Refining a Minibinder Against a Roseibium Protein Kinase

A phenylalanine, held out on a loop, is the most distinctive residue of this site on a serine/threonine protein kinase from Roseibium sp. RKSG952. The starting binder is a helical protein of 68 residues. Every outcome here is a prediction, drawn from modeled structures of the two proteins together.

Target sequence: MFLSAGPANADAACPLPEDGVWVNPYAKRKEITRIEIESTCQDGTVRARVRAFTSCSPRDCKWGWTDADLRERGGLRVDLVGFLGTKAMTLTRFGNLLDAHVIDKPHDPDIAAQETTYNLIKK

Starting binder: SSLDEFLALRAELAALVKRTLDEDDLDEFESMAADFRSENGADPEARRRFERYFRAWYREKRAERRRR

Predicted starting complex, target first:
Amino acid sequence: MFLSAGPANADAACPLPEDGVWVNPYAKRKEITRIEIESTCQDGTVRARVRAFTSCSPRDCKWGWTDADLRERGGLRVDLVGFLGTKAMTLTRFGNLLDAHVIDKPHDPDIAAQETTYNLIKK
Amino acid sequence: SSLDEFLALRAELAALVKRTLDEDDLDEFESMAADFRSENGADPEARRRFERYFRAWYREKRAERRRR
């Protein structure tokens, strides 16, 4: 009796199709201007890291490279820590569009969290 | 002046970041510090607030390094 082995392609692709530079050309002040995603392969495991940029003065604020979690049904989850608060981000790719669902959680408990969805385009 | 004191504090903290974190973290710090000054000024109250924000951010970045 021959049992067909399941496809090994259930492992995540490497590099992830989310890899690259995703831009928001219509970003307003303090909005995300760019998201960068990098993935690597080690021992059959895919790891990803994310950084983001927001429209700031005199130049964009950088939210530095942070390890992301790969979601079971695709996409990435990451928390970016900055001076004023944390961006809790869920990233989902649809072709050349990156949907970024962002919850801004201020460090100040008296300031309400803000929820924003961005649509970024592959550069 | 208050501006001189703010810039001295920023330089001191940049040196700490450079010694204990990486160039990417230093660039992140500099971008956030420049924006902070633009938004908040350099008076003693702003300087104390900047230090508080730096300590929270720095603590998190050091914890992140320990997990690597």

That phenylalanine is the target's Phe83, surrounded at the outset by the binder's Phe29, Met32, Phe50, Tyr53 and Trp57. The binder's second helix lies along the target strand from Cys61 to Trp63 and offers acidic side chains to nearby lysines and arginines. Each step edits the best design so far and is compared with it.

1. Ser31→Gln/Asp35→Glu/Tyr53→Asn is predicted to bind far worse. Residue 31 trades its hydrogen bond to the backbone of target Lys62 for one to Arg59. Glu35 loses the salt bridge to target Lys30 and the hydrogen bond to the Ser57 backbone, while Asn53 no longer reaches target Leu84. With three positions disturbed, no single edit can be blamed.

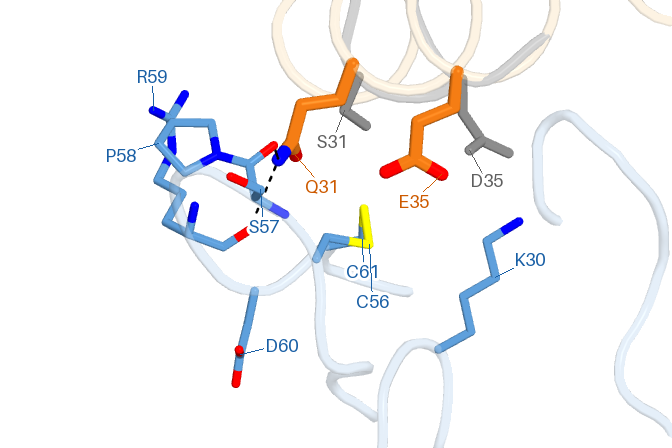
Ser31→Gln and Asp35→Glu near target Lys30, Ser57, Arg59 and Cys61, with the old binder laid onto the new pose, old side chains gray, new ones orange and target residues blue. Throughout, dashed lines are the polar contacts of just the one model drawn; only those that persist from model to model count as bonds in the text.

2. Asp35→Ile is expected to give a much weaker binder. The model finds no reliable placement for it, so new contacts cannot be read. Isoleucine can neither pair with target Lys30 nor accept a hydrogen bond from the Ser57 backbone, which suggests that the aspartate's polar contacts matter.

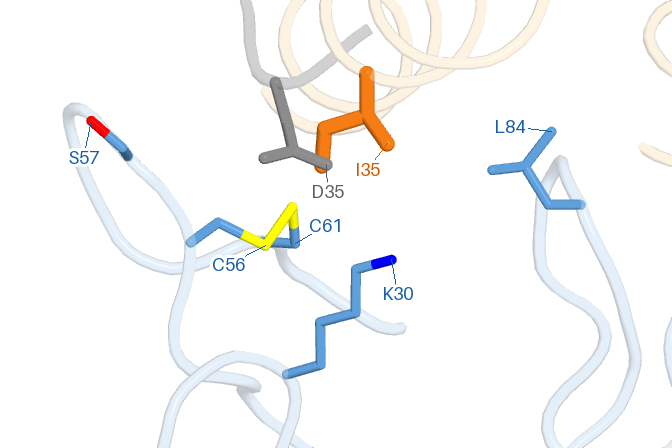
Asp35→Ile with target Lys30, Cys56, Ser57 and Cys61.

3. Ser31→Leu is predicted to destabilize the complex severely. Again, no trustworthy arrangement emerges. Serine rests against target Cys61 and hydrogen bonds to the Lys62 backbone; leucine lacks the hydroxyl and is probably too large for so close an approach.

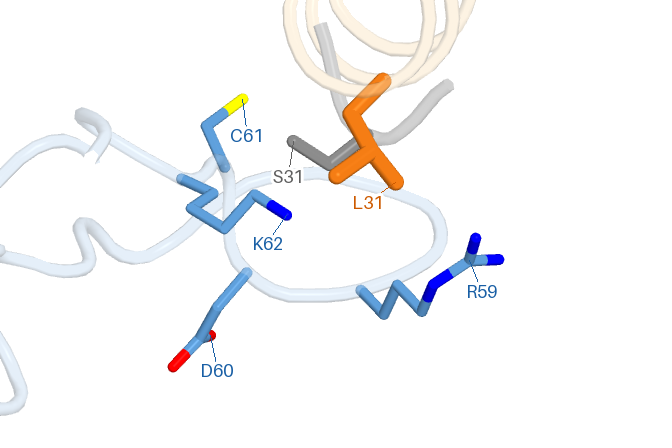
Ser31→Leu with target Arg59, Asp60, Cys61 and Lys62.

4. Glu64→Gln is predicted to bind better and becomes the best design so far. In the third helix, the glutamate only grazes target Trp65 and Thr66, and the glutamine only Thr66, so contacts do not explain the gain. Removing a negative charge near target Asp67 and Asp79 may help.

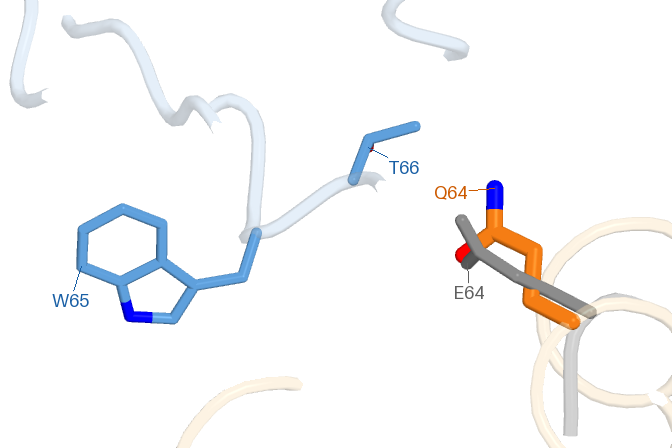
Glu64→Gln with target Trp65 and Thr66.

5. Glu28→Gln/Trp57→Phe/Glu60→Lys is predicted to stabilize the complex, and all three edits are kept. Gln28 retains its hydrogen bond to the backbone of target Gly64 and adds one to that of Val81, plausibly because an amide can donate as well as accept. Phe57 covers the same target residues as the tryptophan, Val81 to Phe83. Lys60 still touches target Val81 and now hydrogen bonds to His107. The design gains despite losing salt bridges to target Arg51 and Arg59, though the credit cannot be divided among the edits.

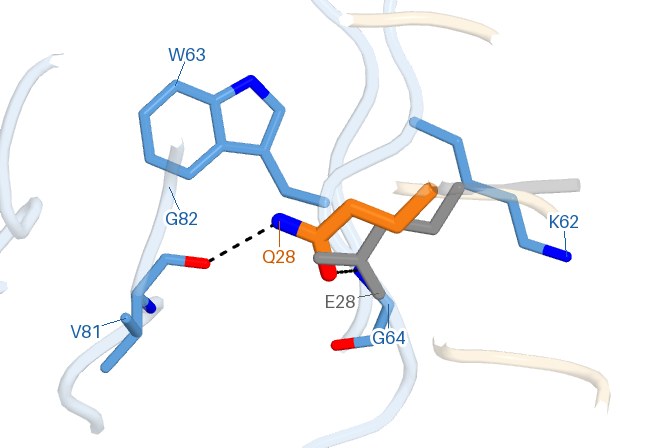
Glu28→Gln with target Lys62, Trp63, Gly64 and Val81.

6. With Ala34→Phe/Ala56→Gly, the design is expected to be a far weaker binder. Phe34 merely brushes target Ser57 and Pro58, as alanine did. Gly56 gives up most of the contact with target His107, and binder Asp35 loses a backbone hydrogen bond to target Ser57. Glycine may also loosen the third helix.

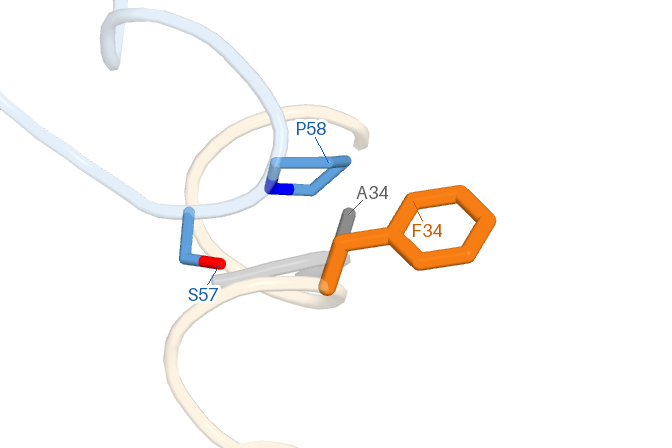
Ala34→Phe with target Ser57 and Pro58.

7. Met32→Gln/Ser38→His is expected to make a stronger binder, and both edits are carried forward. Like methionine, Gln32 lies against target Cys61, Trp63 and Phe83, but it also hydrogen bonds to the backbones of Lys62 and Phe83, linking strand and loop. His38 touches target Ser57 as serine did. Binder Phe36 now meets target Phe83 and Leu84, and binder Tyr53 reaches target His107. The new hydrogen bonds are a plausible cause, although neither edit is tested alone.

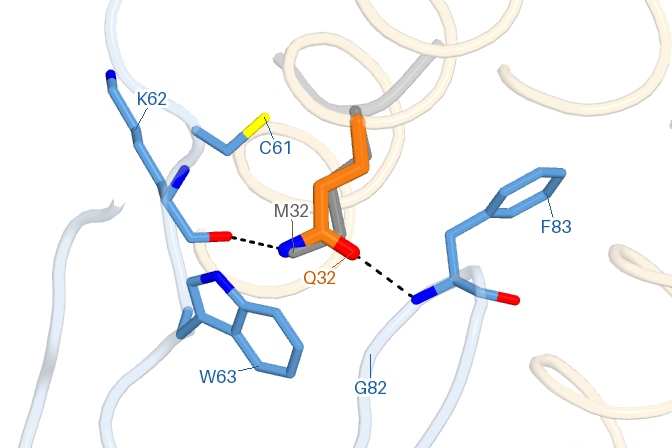
Met32→Gln with target Cys61, Lys62, Trp63 and Phe83.

8. Ser2→Asp/Asp25→Val/Ser31→Thr leaves predicted binding about the same and is not adopted. Positions 2 and 25 make no lasting contact before or after. Thr31 preserves the contact with target Cys61 and the hydrogen bond to the Lys62 backbone, consistent with a preference for a small hydroxyl side chain.

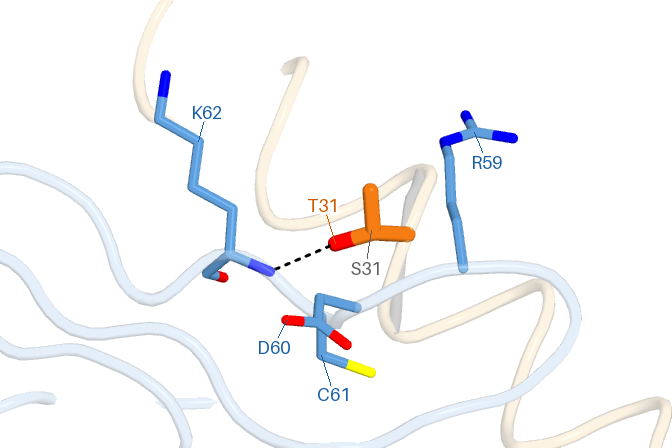
Ser31→Thr with target Arg59, Asp60, Cys61 and Lys62.

9. Asp35→Glu, now on its own, is predicted to bind worse. Glutamate still rests on target Cys56 and Cys61 but loses the salt bridges to Arg29 and Lys30 and the hydrogen bond to the Ser57 backbone. The charge is unchanged, so one extra methylene apparently puts the carboxylate out of position.

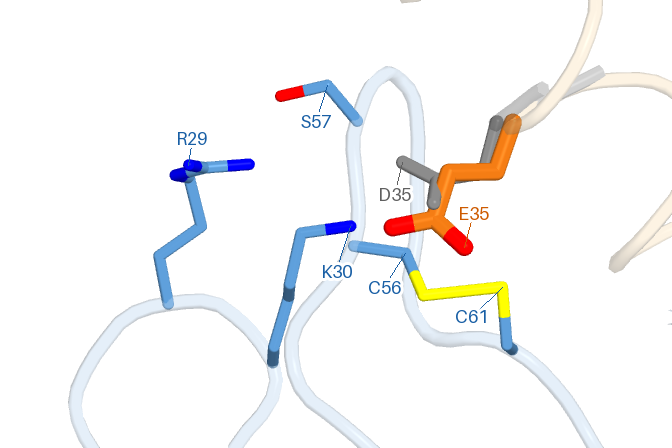
Asp35→Glu with target Arg29, Lys30, Cys56, Ser57 and Cys61.

10. A large predicted destabilization follows Asp24→Phe/Asp35→Pro. Phe24 lies against target Gly64 and Trp65 without the aspartate's hydrogen bond to the Trp65 backbone. Pro35 has no persistent contact and probably distorts the second helix. Binder Gln28 also loses its hydrogen bonds to target Gly64 and Val81.

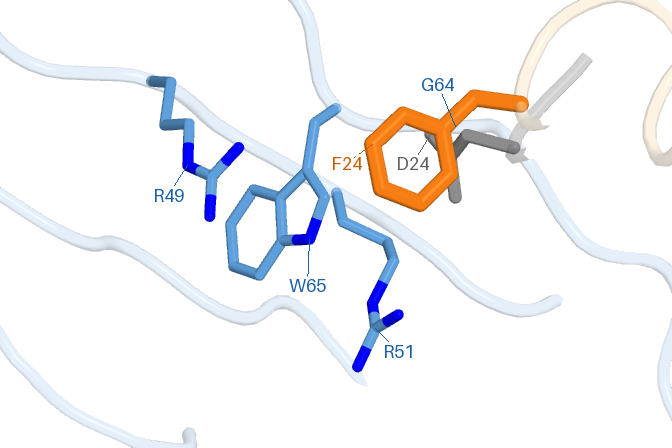
Asp24→Phe with target Arg49, Arg51, Gly64 and Trp65.

11. Ser2→Asp/Arg37→Tyr/Ala56→Val is predicted to bind much worse. Position 2 stays clear of the target. Tyr37 gains a contact with target Phe83, but Val56 loses the one with His107, and binder Glu39 parts from target Lys30. Glycine and valine both suit helices less well than alanine, which may matter at position 56, though each comes with other edits.

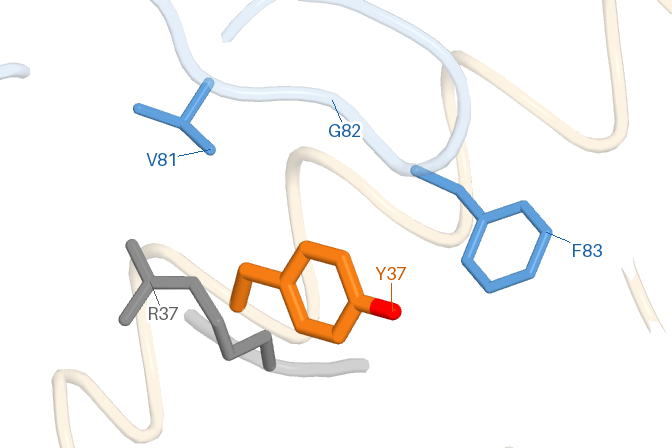
Arg37→Tyr near target Val81, Gly82 and Phe83, with the old binder laid onto the new pose.

12. Gln32→Glu/Glu39→Ile is expected to yield a far weaker binder. Glu32 keeps a hydrogen bond to the backbone of target Phe83 but loses the one to Lys62 and the contact with Trp63, perhaps because a carboxylate cannot act as a donor. Ile39 abandons the salt bridges to target Arg29 and Lys30. Either loss could be responsible.

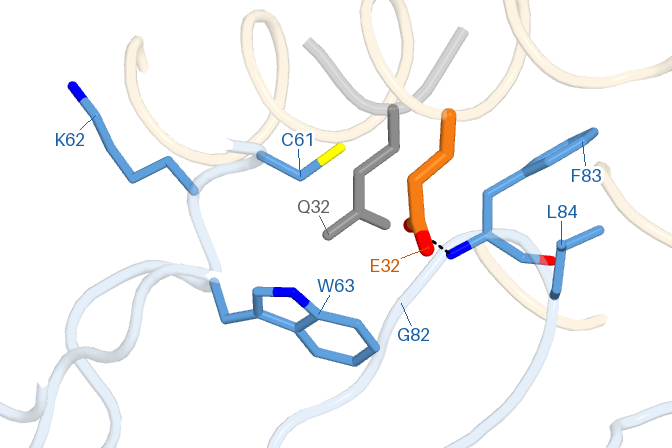
Gln32→Glu with target Cys61, Lys62, Trp63 and Phe83.

13. Glu23→Asp is predicted to bind about equally well and is not kept. Neither side chain engages the target steadily, so shortening this acid has little to disturb.

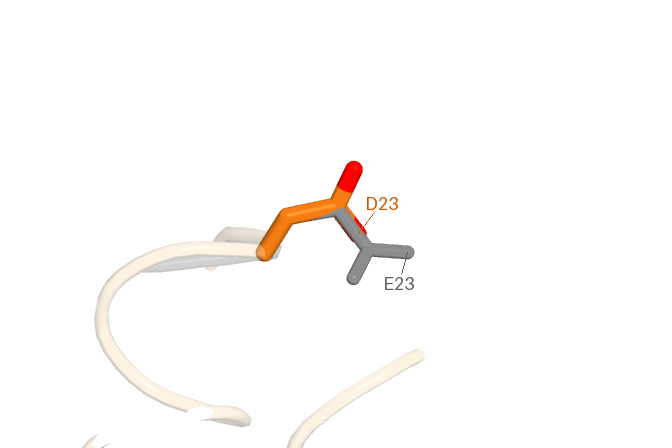
Glu23→Asp, with no target residue close enough to be drawn.

14. Phe50→Ile is predicted to destabilize the complex greatly. Isoleucine still touches target Phe83, yet binder Tyr53 loses its contact with target His107. So small a change in contacts hardly explains the outcome; the flat ring may fit Phe83 better or brace its aromatic neighbors in the binder.

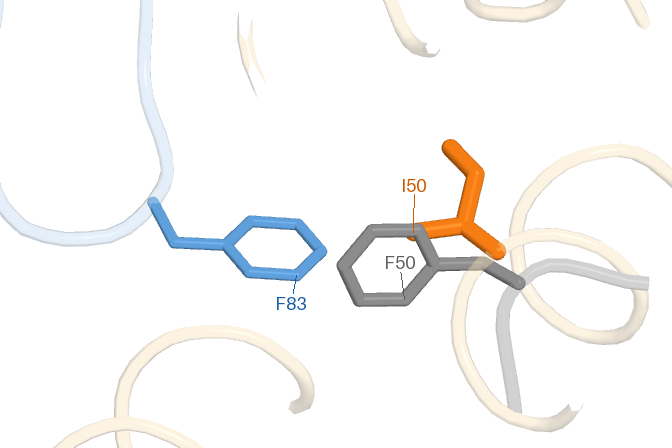
Phe50→Ile beside target Phe83, with the old binder laid onto the new pose.

15. For Gln32→Trp/Tyr53→Trp, the prediction is a weaker binder. Trp32 keeps the glutamine's packing and its hydrogen bond to target Lys62, but not the one to Phe83. Trp53 retains only target Leu84, losing Phe83, His107 and Asp108. Binder Phe36 also leaves target Phe83 and Leu84, suggesting that the larger rings crowd this loop.

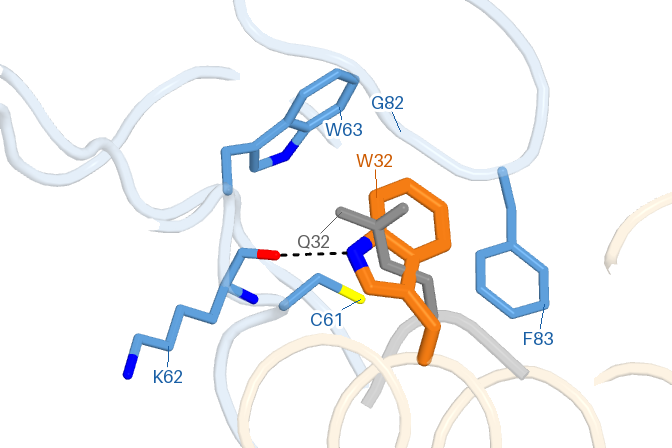
Gln32→Trp with target Cys61, Lys62, Trp63 and Phe83.

16. Gln64→Pro/Arg65→Met is predicted to bind far worse. In the best design so far, these residues hydrogen bond to the backbones of target Asp79 and Trp65, respectively. Neither replacement holds a contact, and binder Lys60 loses its hydrogen bond to target His107. Proline may also fray the end of the third helix.

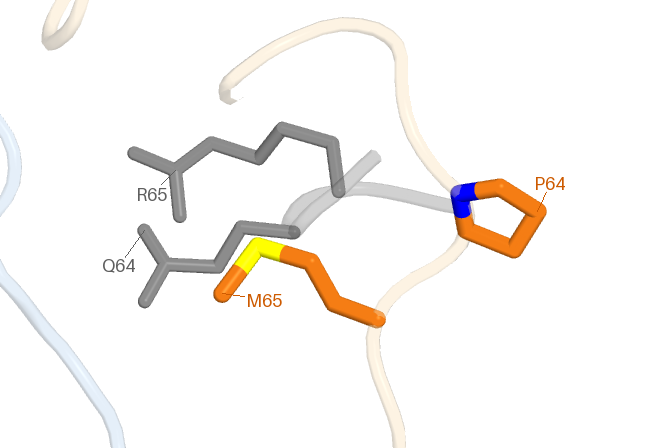
Gln64→Pro/Arg65→Met, with the old binder laid onto the new pose and no target residue close enough to be drawn.

17. Phe29→Tyr/Gln32→Glu is expected to be a much weaker binder. Tyr29 sits on target Phe83 as phenylalanine did. Glu32 hydrogen bonds to the backbones of target Phe83 and Leu84 but again lets go of Lys62, while binder Gln28 loses its bonds to target Gly64 and Val81. Glutamate seems unable to link strand and loop, although the added hydroxyl at 29 may contribute.

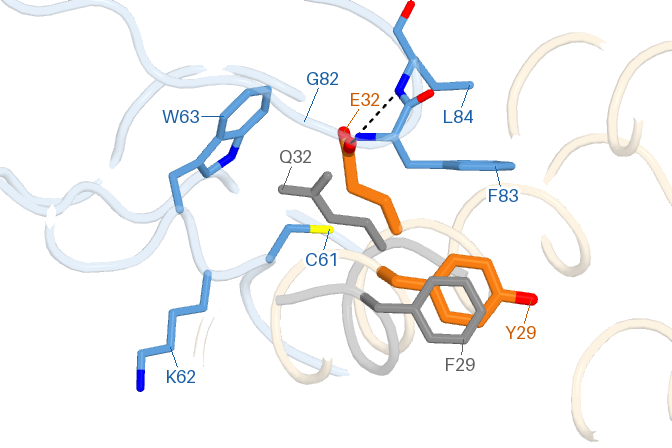
Phe29→Tyr/Gln32→Glu with target Lys62, Trp63, Phe83 and Leu84.

18. Phe36→Leu/Lys60→Ile/Arg65→Lys is predicted to destabilize the complex sharply. Leu36 still meets target Phe83 and Leu84, but Ile60 loses Val81 and His107, and Lys65 lacks the arginine's hydrogen bond to Trp65. The binder shifts, and its Phe50 leaves target Phe83. The third helix may depend on its long polar side chains to stay seated.

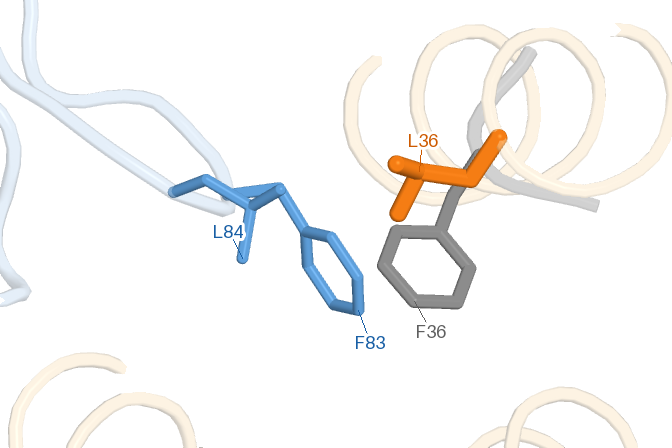
Phe36→Leu with target Phe83 and Leu84.

19. Asp27→Glu/Gln32→Trp is predicted to bind worse. The longer Glu27 forms a salt bridge with target Lys62, which aspartate scarcely reached. Trp32, however, touches only target Phe83 and makes neither of the glutamine's hydrogen bonds. As in step 15, binder Phe36 loses target Phe83 and Leu84, which points to excess bulk at position 32.

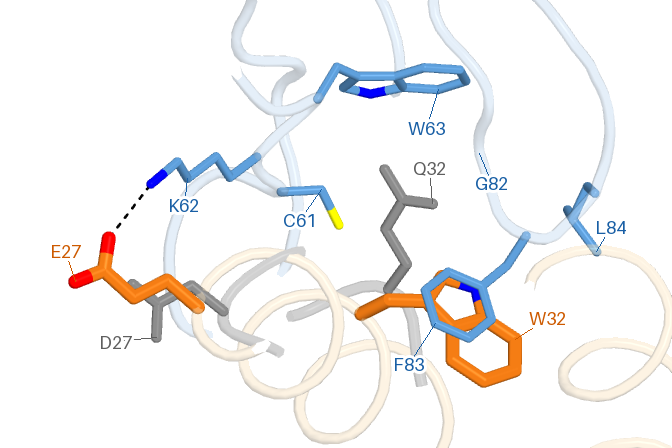
Asp27→Glu/Gln32→Trp with target Cys61, Lys62, Trp63 and Phe83.

The best design overall is that of step 7, carrying Glu28→Gln/Met32→Gln/Ser38→His/Trp57→Phe/Glu60→Lys/Glu64→Gln. It is predicted to bind far better than the start, and its interface is modeled with confidence.

Final binder: SSLDEFLALRAELAALVKRTLDEDDLDQFESQAADFRHENGADPEARRRFERYFRAFYRKKRAQRRRR

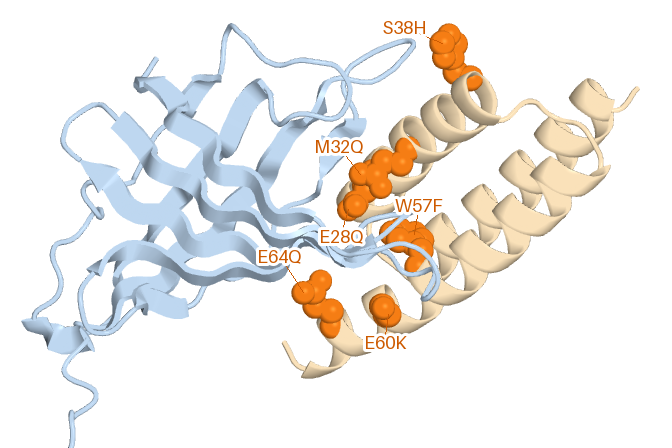
The whole final complex, with the target pale blue, the binder pale orange and side chains that differ from the start as orange spheres.

The predictions favor a binder that encloses target Phe83 in aromatic rings, supplied here by Phe29, Phe36, Phe50, Tyr53, Phe54 and Phe57. Beside this cluster, they favor side chains that hydrogen bond to the target's backbone: glutamine at binder positions 28 and 32, and serine or threonine at 31. Target Arg29 and Lys30 call for acidic partners, specifically aspartate at 35, with glutamate at 39 in support. Along the third helix, the favored design has Ala56 and Lys60 against target His107, while Lys61, Gln64 and Arg65 bond to the backbones of target Val81, Asp79 and Trp65.

The clearest changes to avoid, each unfavorable in prediction on its own, are leucine at binder position 31, isoleucine or glutamate at 35, and isoleucine at 50. Combined edits also argue against glutamate or tryptophan at 32, glycine or valine at 56, proline within the contacting helices, and nonpolar replacements at 39, 60 and 65.